# Substitutions in a minibinder against a nuclear transport factor 2 family protein

The binder covers an exposed β-strand and the neighbouring N-terminal loop of its target, a nuclear transport factor 2 family protein from Pseudomonadota. All structures and binding outcomes here are computed predictions, not experimental measurements.

Target sequence: MSILEIPAPIRRYLHADASLELAQFSDCFTADAEVRDEGRTIHGVDAIVEWKRASRARYDYRVHPQSVARRGDTVTMQARVSGSFKGSPVDLTYRFELRDDRISKLEIH

Starting 66-residue minibinder: MELTLEEVKKLNGEFYVQLPDGKIYRAAYDSEDGYLIYQSEDEEETTYYFVSDEEELKKFRYFLIN

The two are predicted to dock like this:
């Protein structure tokens, strides 16, 4: 065990996403969480699961963390995303807001 | 005491890493995912950096915590 670990809800998100265990998103996100991606806003954990299922059905990709910065309840991850999509690899910024040890907001740029 | 990269990969615990610019950080190696992870802290922010590139890792120096 190391003090150098990514905050727990972010680790749970990354694991569930990589393993396609998307039912586990109810343990990563608040029930009323929102995701903002590609100019869309997705509201609620059930819709977020469907959003990720659609993304994983469309593309085969991996998320490679480069850095994770925590300031209070805000966590910013810089990640390289590589896969079967045009423009791979791409560097993306994940901005998480945390509430009650879960993700209440995720914004991907 | 200075460690080699191969010793670092087998070390179960924390150590210090020195980057090419001379700055020193607390670090650990995640053998399951193949990342060196080191951390930087200021007053209100903790940042974790992940390095898996072997050529970059060879440029760093590693030291036991005394």

The binder's fourth strand pairs with the target's strand, with backbone hydrogen bonds from binder T46, Y48 and F50 to target R70, V68 and Q66, respectively. Each variant makes substitutions in the best design so far and is compared with it.

## Y35→F and Y48→W

This pair is expected to reduce affinity. In the binder's third strand, F35 loses tyrosine's slight contact with target H64 and P65. W48 spreads further over the target, adding E5, I6, P7 and R70, but binder A28 and Q39 leave target L4. A larger footprint at one position need not improve the whole, and neither substitution is kept.

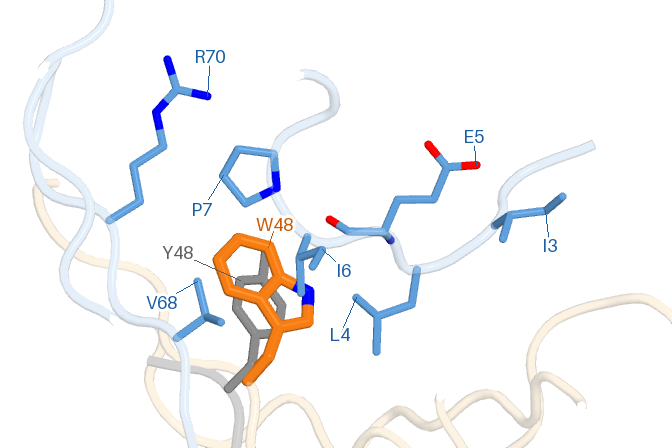
Y48→W beside target L4 to P7, V68 and R70, with the old side chain gray, the new one orange and target residues blue. The close-ups each come from a single predicted structure, whose polar contacts are dashed; the description keeps to bonds found in a majority of the models.

## R26→I and F50→H

The calculation strongly disfavors this variant and finds no reliable complex. R26, in the binder's second strand, only grazes the target, whereas F50 lies against target I6 and P65 through V68. Histidine may be too polar for that site.

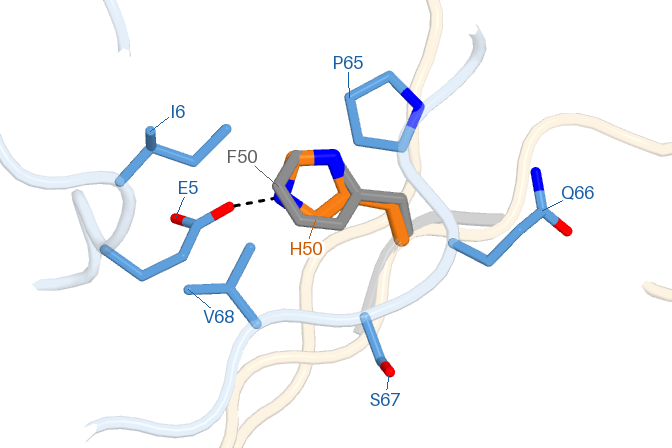
F50→H with target E5, I6 and P65 to V68.

## Q39→V, T46→E and F50→H

Together these are expected to reduce affinity greatly. No dependable pose shows what becomes of binder Q39's contact with target L4, or of the strand pairing. H50 is again suspect, though it is never tested alone.

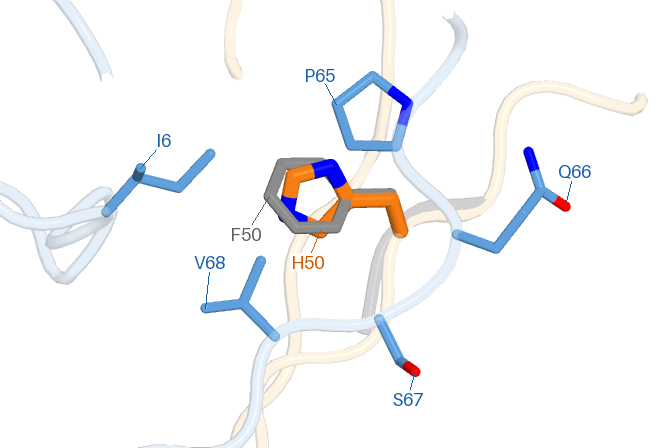
F50→H beside target I6 and P65 to V68.

## I37→M and T46→W

This variant is heavily disfavored, and its placement is uncertain. Binder I37, in the third strand, only brushes target L4, while T46 pairs with target R70. Replacing two β-branched residues, which suit strands, may unsettle the sheet.

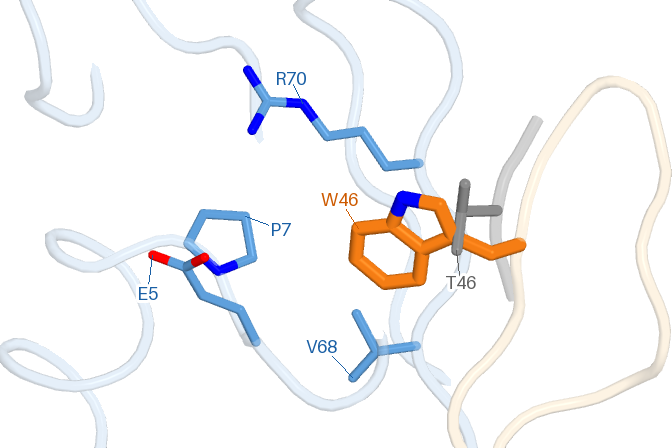
T46→W with target E5, P7, V68 and R70.

## G13→A and E44→G

The calculation favors these two loop substitutions, and both are carried forward. A13 gains a slight contact with target I3, while G44 gives up a salt bridge to target R71. Binder E43 now makes a backbone hydrogen bond to R71, and binder E14 packs against target L4 and bonds to its backbone. Glycine's flexibility may let its loop settle more comfortably.

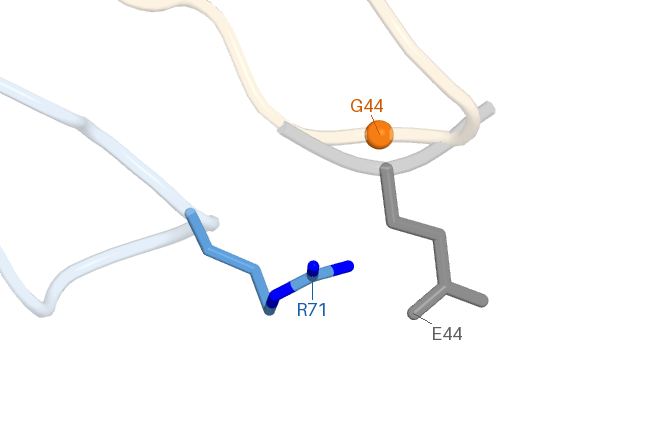
E44→G next to target R71.

## D33→F, Y35→K and Q39→R

These three are expected to enhance affinity and are kept. In a binder loop, D33 has no stable partner, but F33 reaches target I6 and the helix residues R11 and L14. In the third strand, K35 adds a hydrogen bond to the backbone of target P65, and R39 retains the contact with L4. Binder D30 and E32 also form salt bridges with target R11. The gain plausibly combines nonpolar burial with complementary charge.

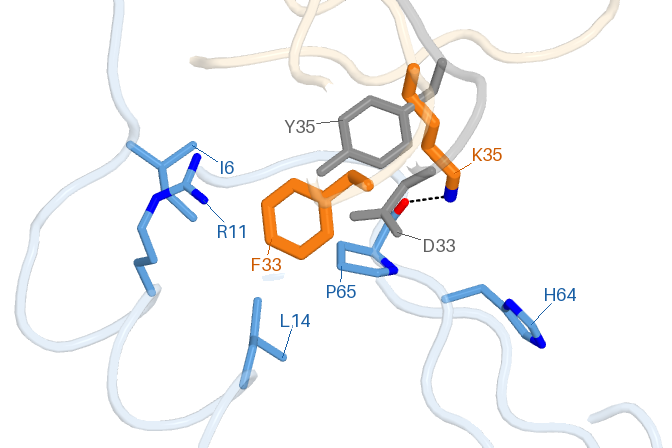
D33→F and Y35→K with target I6, R11, L14, H64 and P65.

## E14→D, R26→E and F50→Y

A large drop in affinity is expected. In its loop, the shorter D14 bonds to target S2 and I3 instead of L4. Y50 preserves the strand pairing but loses target I6, perhaps because its hydroxyl fits poorly there. E26 remains peripheral, and both salt bridges to target R11 disappear.

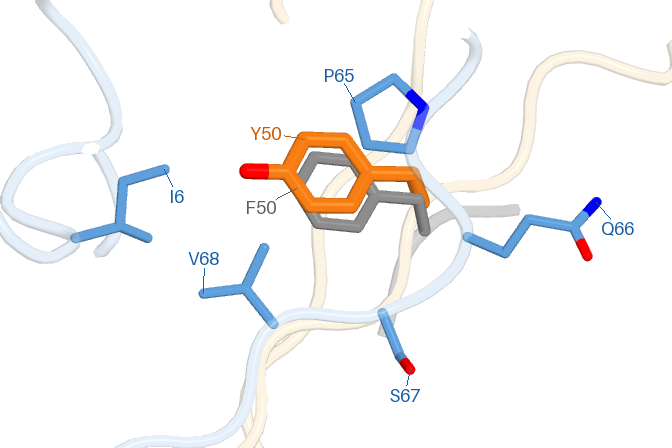
F50→Y beside target I6 and P65 to V68.

## E14→P and E45→D

This combination is disfavored by the calculation. P14 still touches target I3 but loses L4, and its side chain cannot hydrogen-bond. In the fourth strand, D45 trades packing against target A69 for a salt bridge with R71, while binder E43 loses its bond to that arginine. The new charge pair apparently cannot cover the losses.

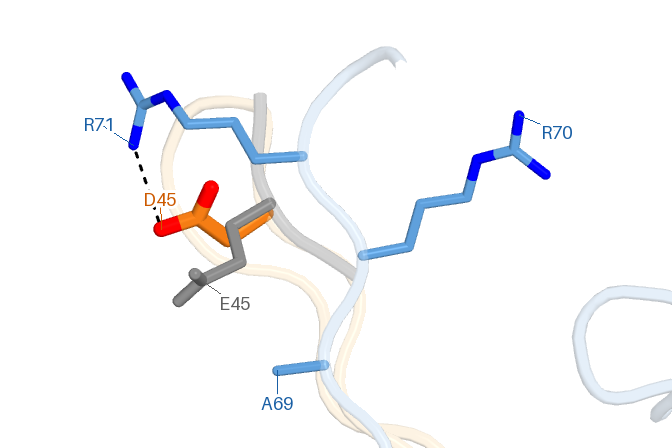
E45→D with target A69, R70 and R71.

## S40→V and E43→D

The pair is expected to enhance affinity and joins the best design so far. Binder position 40 has no lasting target contact before or after, and D43 keeps the loop's backbone hydrogen bond to target R71. These contacts do not explain the gain, although valine may stabilize the third strand.

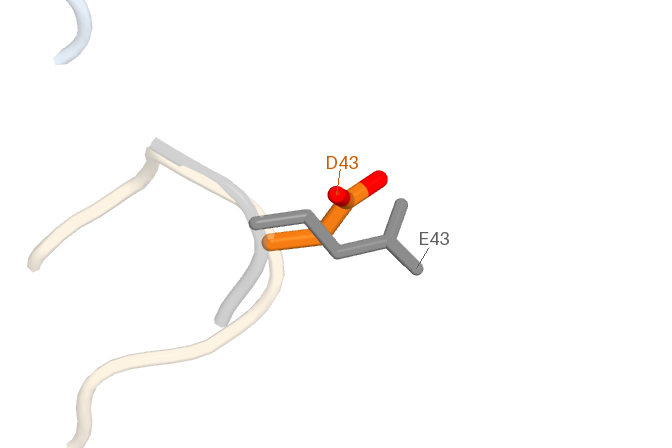
E43→D, with no target residue near enough to be drawn.

## Q18→L and F50→Q

The calculation weighs heavily against this variant and cannot place it reliably. Binder Q18, in the first strand, makes no consistent target contact, so the likelier cause is replacing the well-packed F50 ring with a polar amide.

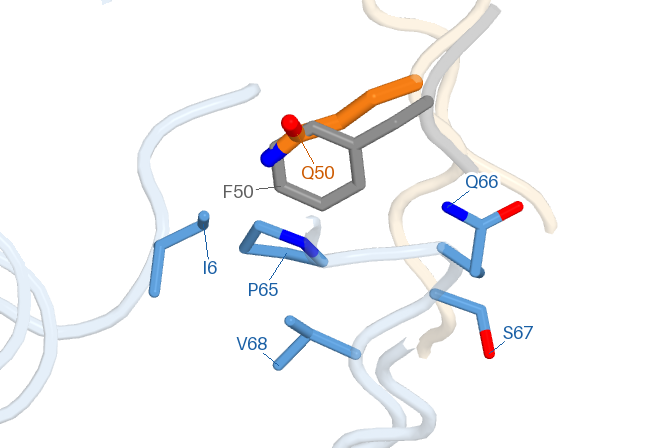
F50→Q beside target I6 and P65 to V68.

## E14→V and D43→S

Predicted affinity is essentially unchanged, and the substitutions are not adopted. V14 packs against target I3 and L4 without glutamate's hydrogen bond, and S43 keeps the backbone bond to target R71. Packing may matter more than that lost bond, though a new contact between binder D30 and target S2 could compensate.

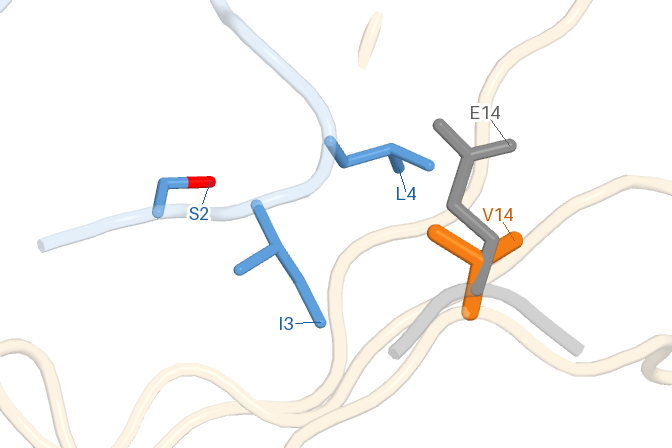
E14→V with target S2, I3 and L4.

## N12→M, F33→I and T46→E

This set is expected to reduce affinity. In the binder's loops, M12 stays marginal and I33 loses phenylalanine's contact with target L14. Both salt bridges to target R11 go, as does a hydrogen bond from binder E32 to target H15. E46 maintains the strand pairing. The ring at 33 may help hold its acidic neighbours against the helix.

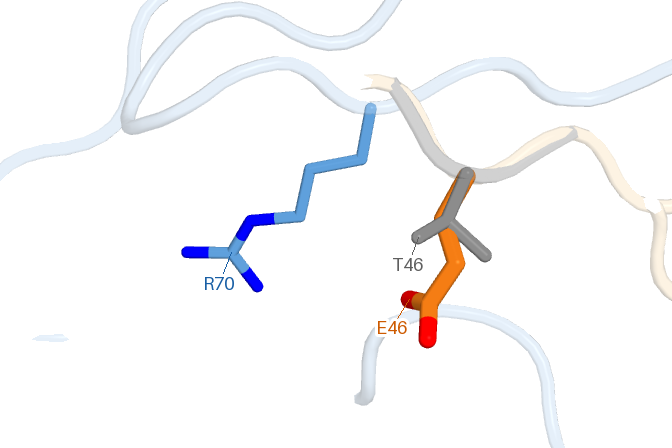
T46→E next to target R70.

## A28→Y and E32→R

The calculation disfavors these substitutions. Despite its size, Y28 in the second strand only skims target L4. R32 loses glutamate's links to target R11 and H15, and binder D30 and K35 also lose their polar contacts. Repulsion between the two arginines is a plausible contributor.

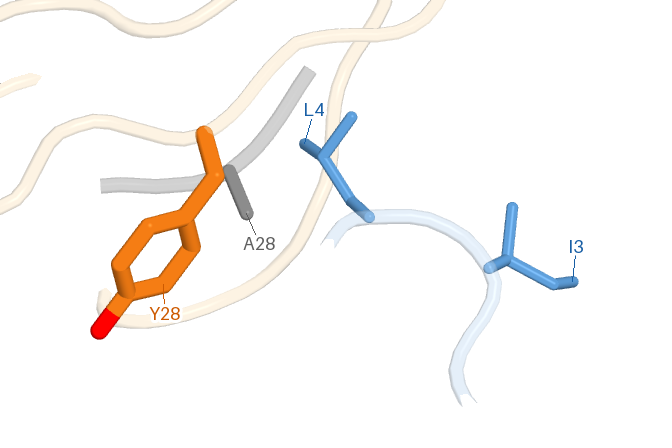
A28→Y beside target I3 and L4.

## D30→A, E45→D and Y48→M

Affinity is expected to fall sharply. A30 removes the second strand's salt bridge to target R11, and D45 again swaps target A69 for R71. M48 stays paired with target V68 but loses tyrosine's packing against I6 and P7 and its hydrogen bond to the E5 backbone. Methionine seems a poor replacement for a broad ring with a polar tip.

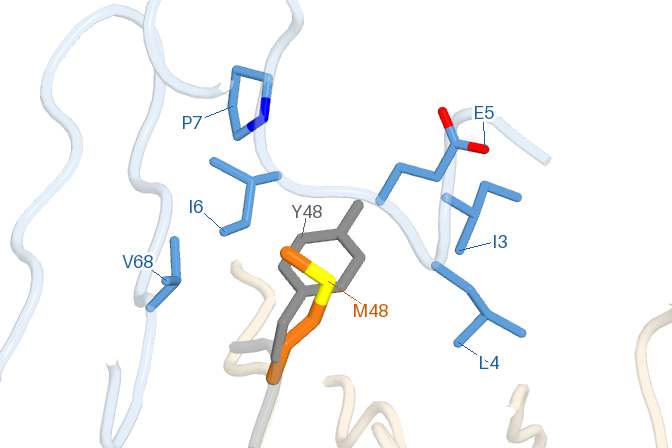
Y48→M with target I3 to P7 and V68.

## Y48→K and Y49→T

This variant is strongly disfavored, with no trustworthy pose. Binder Y48 normally bridges the target's N-terminal loop and V68, while Y49 rests on target S67. Removing both rings probably strips too much packing from the paired strand.

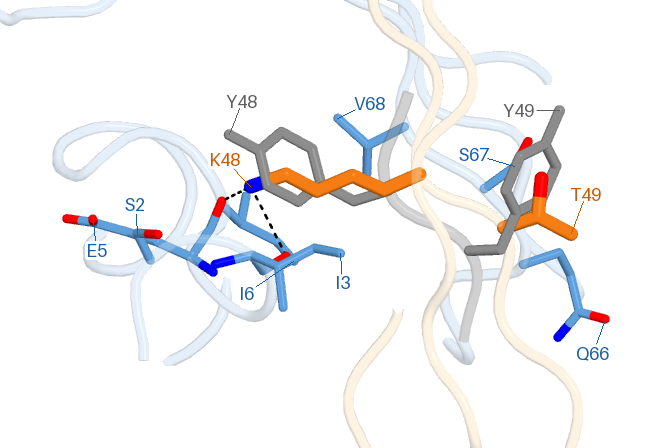
Y48→K and Y49→T with target S2, I3, E5, I6 and Q66 to V68.

## N12→S and E32→Q

Reduced affinity is expected here. Binder position 12 remains at the fringe, near target I3. Q32 is similar in shape to glutamate but holds neither target R11 nor H15, which suggests that the negative charge matters.

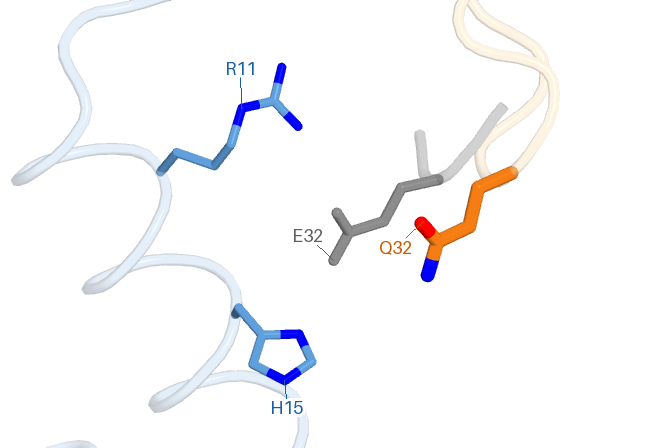
E32→Q beside target R11 and H15.

## T47→D and Y48→K

The calculation strongly disfavors this pair and leaves the binding mode unresolved. Binder T47 ordinarily sits against target A69, and aspartate is generally a poor strand former. K48 again removes the bridging ring, so either substitution could be responsible.

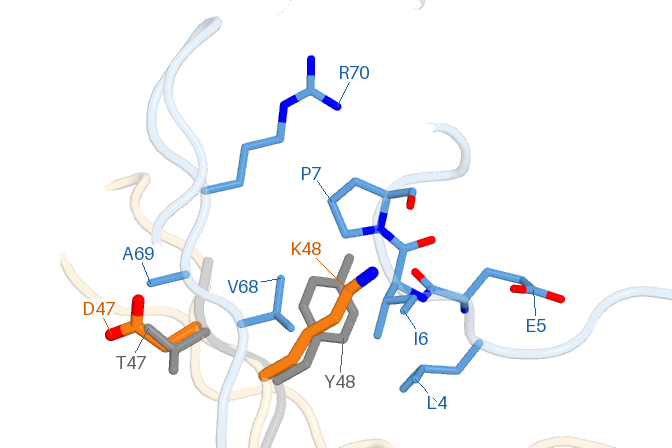
Y48→K and T47→D, laid onto the earlier design's pose, with target L4 to P7 and V68 to R70.

## A27→W and T46→E

These are expected to reduce affinity substantially. In the second strand, W27 loses alanine's faint contact with target L4, while E46 still pairs with target R70. Binder E14 stops packing against target I3 and L4, and K35 loses its bond to target P65. The bulky tryptophan may shift the binder's sheet, though E46 could also contribute.

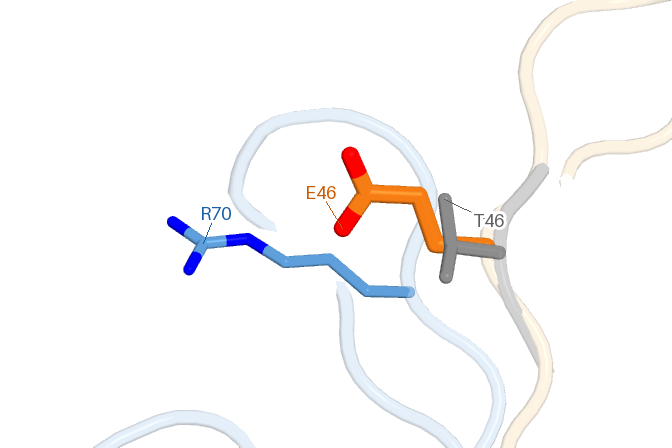
T46→E beside target R70.

## The overall best design

The best design carries G13→A, D33→F, Y35→K, Q39→R, S40→V, E43→D and E44→G. The calculation favors it far above the starting design and predicts its interface with confidence.

Final sequence: MELTLEEVKKLNAEFYVQLPDGKIYRAAYDSEFGKLIYRVEDDGETTYYFVSDEEELKKFRYFLIN

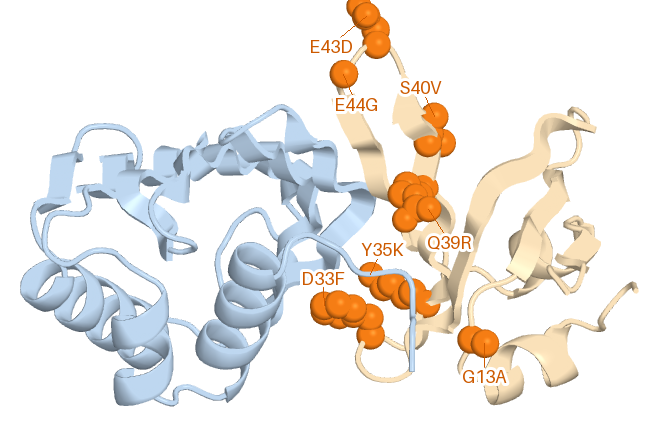
The whole final complex, with the target pale blue, the binder pale orange and side chains that differ from the start as orange spheres.

## What this target wants from a binder

The predictions favor a binder strand, residues 46 to 50, paired with target Q66 to R70. Two aromatic residues anchor it: Y48 against the target's N-terminal loop and V68, and F50 against target I6 and P65 through V68. Threonine remains preferred at binder positions 46 and 47.

Around this core, they favor acidic binder residues at 30 and 32 facing target R11, phenylalanine at 33 against target L14, lysine at 35 bonded to the backbone of target P65, and a side chain at 14 that covers target I3 and L4.

Disfavored variants include those that replace either anchor, remove the charge at 30 or 32, or add bulk at 27 or 28. A salt bridge to target R71 appears dispensable. Because every variant combines substitutions, these preferences for single positions remain inferences.